# Fitting a minibinder to an ABC transporter domain

The starting design is a helical minibinder of 76 residues that lays its second helix across its target, an ABC transporter domain-containing protein from Bacillota. All structures and binding outcomes here come from computation, and none has been measured.

Target sequence: MSLIRLNNISKKYGKQVVLSNFNLEVEKGEFIGIKGESGKGKSTLLNIIGLLEDCEGNIFFEEKCISSNDTKKVQKLLRNRIGYLFQNFALIDDLSVYDNLKIVLKKSSKKEKMILIQQALEKVGLKDVINKKIYQLSGGEQQRVSVARLILQESDIILADEPTGSLDRKNALIIIKLLEKFHSEGKTIIMVSHDENLFKNCSRIINL

Starting binder: LEDIDEYFDSFVDLLVGLDGEDREDLLDFIEDFKDTAKYLYLIFRQQGSDRRELFEEIRRSFRRQFRRRIRRARRR

At one end of helix 2, the binder's acidic Glu31, Asp32 and Asp35 meet target Lys102 and Arg79. Farther along, binder Tyr39, Leu40, Leu42, Ile43 and Phe44 cover a largely nonpolar target surface that includes Leu52, Leu78, Phe86, Ile92 and Ile103. The following loop hydrogen-bonds to the target's backbone, and helix 3 rests against target Thr71 and Gln75.

Each variant is made from, and compared with, the best design so far, called the parent sequence.

## The two contact helices

The first variant changes glutamate 53 to aspartate and serine 61 to glutamine, and the modelled interface improves. On helix 3, the shorter Asp53 settles against target Thr71, which glutamate only grazes, while Gln61 reaches target Lys72 from a position that had no stable partner. Either could be responsible, and both enter the parent sequence.

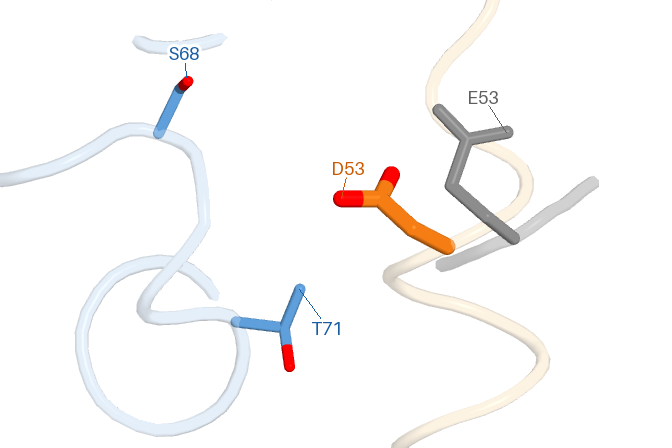
Glutamate 53 to aspartate, with the old side chain in gray, the new one in orange, and target Ser68 and Thr71 in blue. Here and below, any dashes link polar atoms that lie close in one sampled model; some don't hold up in repeat predictions, and the text doesn't count them.

With leucine 1 to tyrosine and phenylalanine 44 to histidine, computed binding goes down. The binder's first residue trades target Ile92 for Leu95. His44 still meets target Leu52, but its polar ring may suit a leucine less well than phenylalanine does. The two effects cannot be separated, and neither replacement is kept.

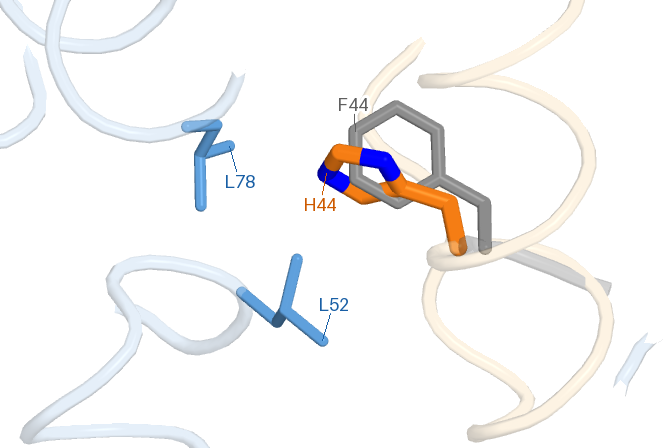
Phenylalanine 44 to histidine, beside target Leu52 and Leu78.

Changing leucine 42 to methionine is predicted to be deleterious. Methionine keeps the contact with target Ile92 and adds Asn100 and Ile103, yet binder Tyr39, Gln46 and Gln47 lose packing against target Gln153, Phe86 and Asn47, respectively. The longer side chain may gain its contacts by unsettling the rest of helix 2, and leucine stays.

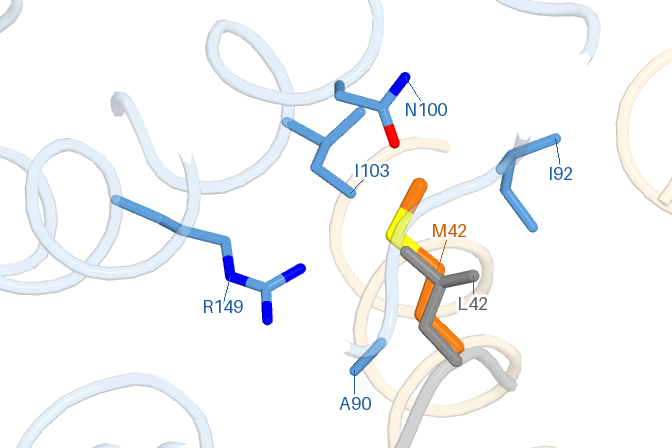
Leucine 42 to methionine, among target Ile92, Asn100 and Ile103.

A variant pairing phenylalanine 44 to tryptophan with aspartate 53 to threonine is inferior by the score and is dropped. The larger ring finds no partner beyond target Leu52, and Thr53 lets go of target Thr71. Binder Asp28 gains a salt bridge to target Lys107, but the binder's loop loses hydrogen bonds to the target backbone. Crowding by tryptophan, the lost helix 3 contact, or both could be at work.

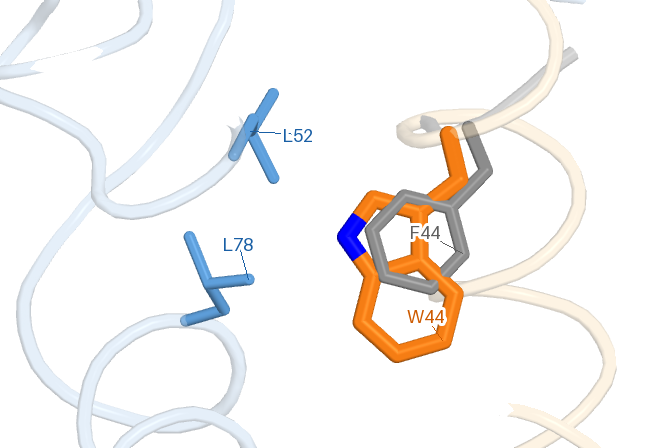
Phenylalanine 44 to tryptophan, with target Leu52 and Leu78.

Glutamate 57 to histidine, together with glutamine 61 to arginine, is predicted to be neutral. His57 retains glutamate's packing against target Thr71 and Lys72 and adds a hydrogen bond to the threonine. Position 61 exchanges its contact with target Lys72 for a hydrogen bond to Gln75. Meanwhile, binder Arg51 loses its bond to target Leu51, perhaps offsetting the gains. The parent sequence stands.

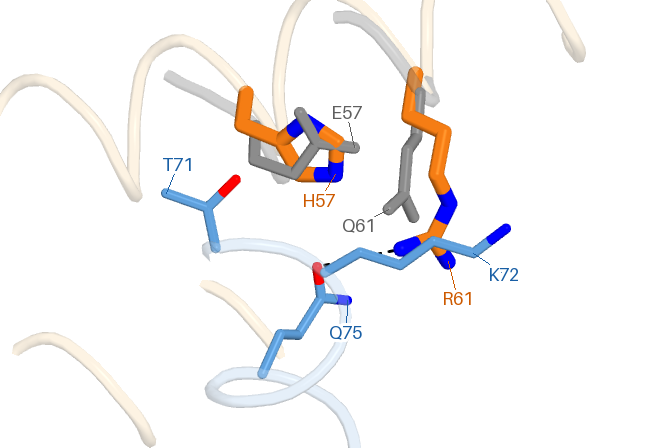
Glutamate 57 to histidine and glutamine 61 to arginine, facing target Thr71, Lys72 and Gln75.

Arginine 67 to phenylalanine leaves computed binding about the same and is not retained. Neither side chain makes lasting contact with the target from this part of helix 3, which probably explains why such different chemistry matters so little.

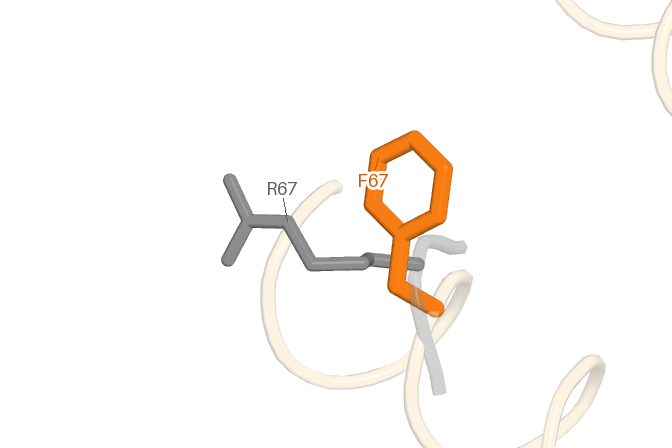
Arginine 67 to phenylalanine, with no target residue near enough to draw.

## Helix 2 and the adjoining loop

When leucine 40 to phenylalanine is combined with glutamine 47 to arginine, computed binding goes up. Where leucine touches target Leu78, the broader ring also spans Gln75 and Arg79. Binder Arg47 preserves glutamine's contacts with target Asn47, Leu52 and Phe86, turns a hydrogen bond with target Asp161 into a salt bridge, and bonds to the backbone of target Ser43. Wider packing and charge pairing are both plausible contributors, and both replacements are carried forward.

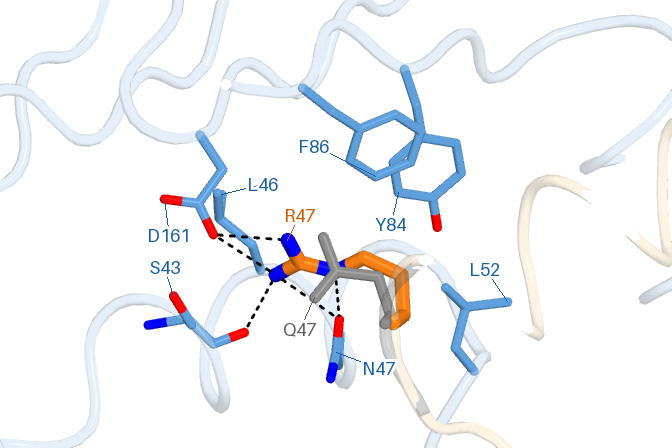
Glutamine 47 to arginine, surrounded by target Ser43, Asn47, Leu52, Phe86 and Asp161.

The next variant takes arginine 51 to glutamine and leucine 54 to tyrosine, and the modelled interface deteriorates. In the loop, Arg51 hydrogen-bonds to the backbone of target Leu51 and Ser68, whereas the shorter glutamine holds neither. On helix 3, Tyr54 keeps target Thr71 but swaps Val74 for Gln75. A looser loop or a poorer nonpolar fit may be the cost, and the pair is discarded.

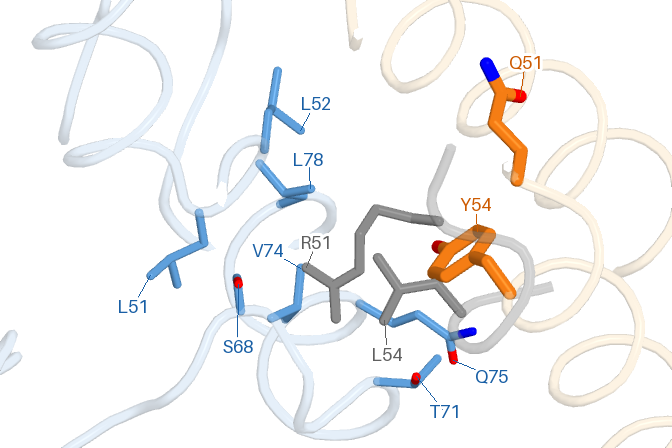
Leucine 54 to tyrosine and arginine 51 to glutamine, near target Leu51, Ser68, Thr71, Val74 and Gln75.

Glutamate 31 to tryptophan with leucine 54 to lysine is predicted to be strongly deleterious. Trp31 gives up the salt bridge to target Lys102 and finds nothing in return. Lys54 bonds to the backbone of target Ser68 but leaves Val74, and the neighboring binder loop again sheds hydrogen bonds. Disrupting both ends of the interface may explain the size of the drop. Neither replacement survives.

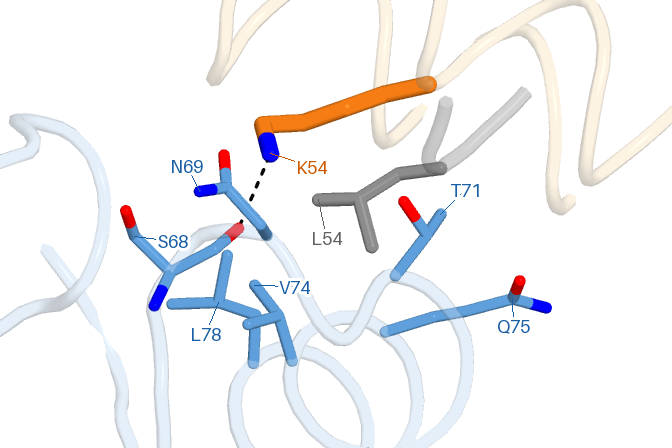
Leucine 54 to lysine, alongside target Ser68, Thr71 and Val74.

## The polar edges

Computed binding holds roughly steady with glutamine 61 to glutamate. In the current parent sequence, Gln61 hydrogen-bonds to target Gln75, while glutamate has no consistent partner. That bond appears to contribute little, though glutamine remains.

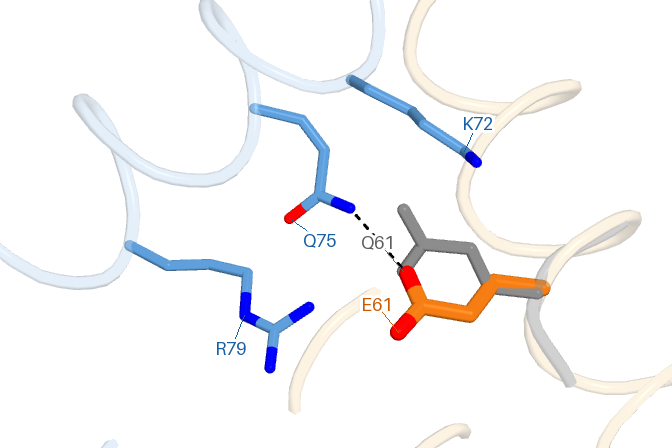
Glutamine 61 to glutamate, opposite target Lys72, Gln75 and Arg79.

Aspartate 35 to glutamate plus lysine 38 to valine is about level by the score, so neither is adopted. On helix 2, the longer acid keeps its salt bridge to target Lys102 and also reaches Lys113, while valine sits more closely against target Ile103 than lysine does. However, binder Asp32 loses its own bridge to target Lys113, suggesting that the charge pair has merely moved.

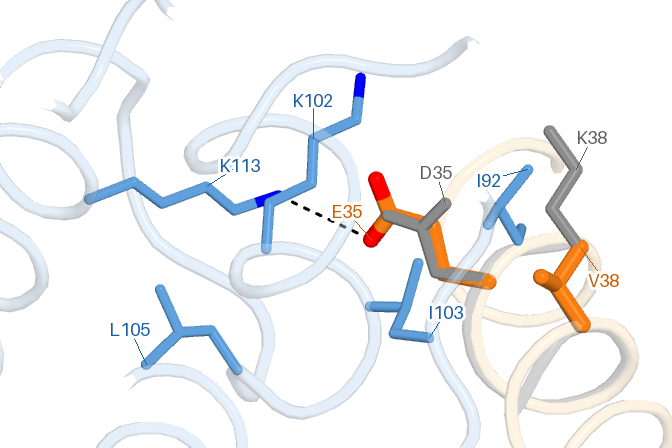
Aspartate 35 to glutamate and lysine 38 to valine, with target Lys102, Ile103 and Lys113.

Making glutamine 46 to glutamate and arginine 47 to methionine in one variant leaves the modelled interface about as favorable as before. Glu46 lies against target Phe86 and Ala90, as glutamine does. Met47 forfeits arginine's hydrogen bonds and salt bridge, but retains packing with target Asn47, Leu52 and Phe86 and adds Tyr84. Nonpolar contact may therefore stand in for charge pairing here, at least beside Glu46. The parent sequence is unchanged.

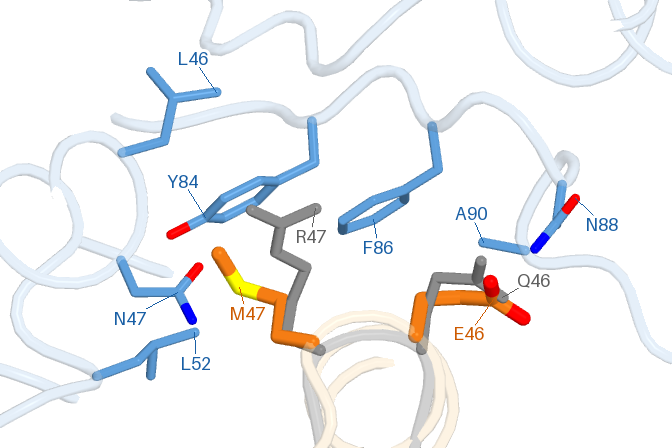
Arginine 47 to methionine and glutamine 46 to glutamate, among target Asn47, Leu52, Tyr84, Phe86 and Ala90.

For glutamate 31 to aspartate, the prediction is neutral, and glutamate stays. The shorter acid maintains the salt bridge to target Lys102 and adds one to Lys113, so having a negative charge here seems to matter more than its exact reach.

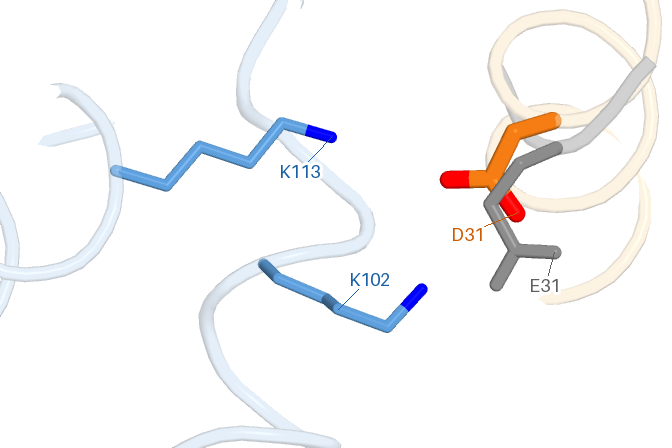
Glutamate 31 to aspartate, beside target Lys102 and Lys113.

## Side-chain packing in the helices and loop

With aspartate 35 to glutamate and leucine 42 to glutamate, computed binding goes down sharply, and the variant is set aside. Glu42 only skims target Ala90, Leu91 and Ile92, where leucine rests against Ile92. The binder shifts, position 35 loses its bridge to target Lys102, and binder Thr36 loses its hydrogen bond to target Arg79. Since Glu35 is tolerated alongside Val38, a charge on the nonpolar patch at binder position 42 is the likelier cause, although it is not tested alone.

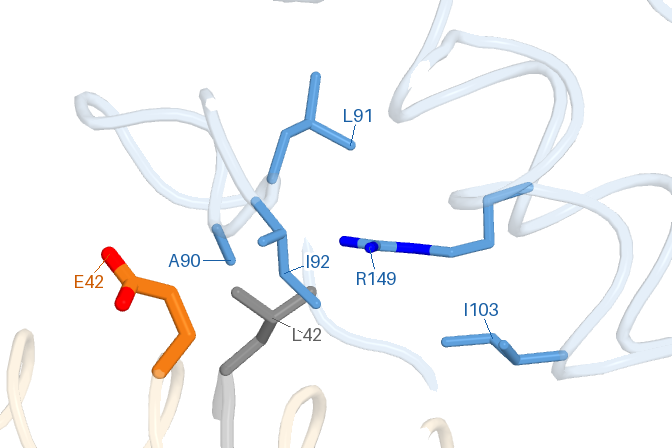
Leucine 42 to glutamate, facing target Ala90, Leu91 and Ile92.

Isoleucine 58 to histidine makes little difference by the score and is not taken up. On helix 3, histidine has only a glancing contact with target Gln75, isoleucine's packing partner, and binder Phe40 loses touch with target Leu78 and Arg79. A new hydrogen bond from the backbone of binder Leu54 to target Gln75 may compensate.

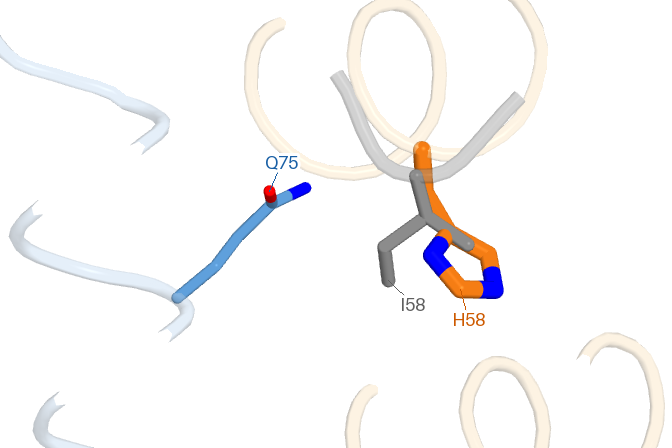
Isoleucine 58 to histidine, next to target Gln75.

Serine 49 to valine is predicted to be beneficial and joins the parent sequence. This loop residue gives up a hydrogen bond to the backbone of target Leu52 and instead nestles against target Leu52 and Glu53. Binder Arg51 now bonds to that leucine's backbone, so the loop appears to gain packing while keeping its polar attachment.

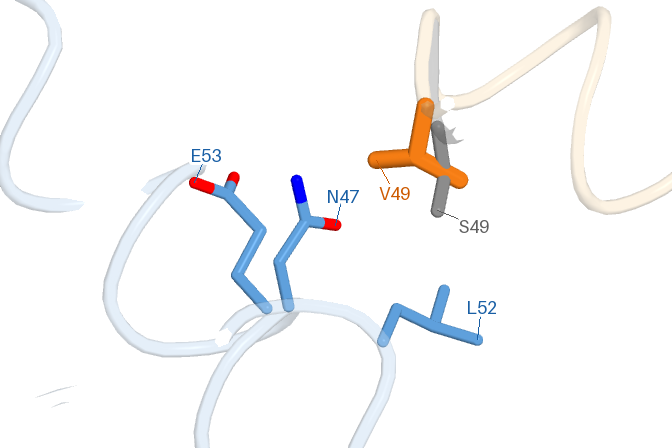
Serine 49 to valine, with target Asn47, Leu52 and Glu53.

## The interface as a whole

The best design carries leucine 40 to phenylalanine, glutamine 47 to arginine, serine 49 to valine, glutamate 53 to aspartate and serine 61 to glutamine. It is far superior to the start by the score, and its interface is predicted with confidence.

Final binder: LEDIDEYFDSFVDLLVGLDGEDREDLLDFIEDFKDTAKYFYLIFRQRGVDRRDLFEEIRRQFRRQFRRRIRRARRR

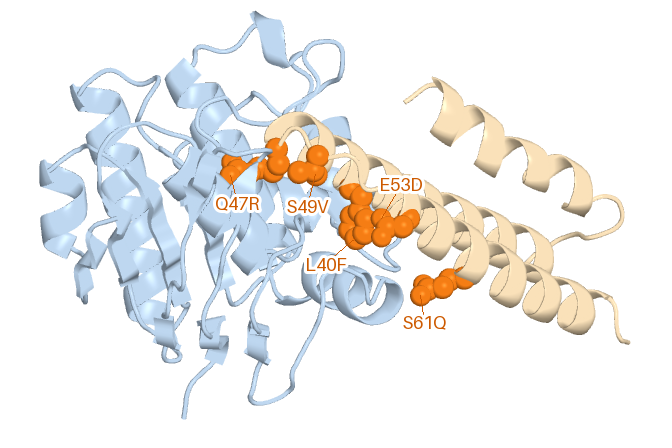
The final complex, with the target in pale blue, the binder in pale orange, and side chains that differ from the start as orange spheres.

Against this target, the predictions favor a nonpolar face on binder helix 2, built from Tyr39, Phe40, Leu42, Ile43 and Phe44, with acids at binder positions 31 and 35 facing target Lys102. Binder position 47 suits a long side chain that lies along target Leu52 and Phe86, with arginine also pairing with target Asp161. In the binder's loop and helix 3, the favored arrangement has valine packing at 49, arginine at 51 holding the target backbone, and Asp53 and Leu54 against target Thr71. Binder positions 57, 58, 61 and 67 appear more permissive.

The predictions argue against methionine at binder position 42. From paired replacements, and so less certainly, they also disfavor a charge at 42, histidine or tryptophan at 44, tyrosine or lysine at 54, and losing the acid at 31 or the arginine at 51. They favor a new contact mainly when the surrounding packing and the loop's attachment to the target backbone survive it.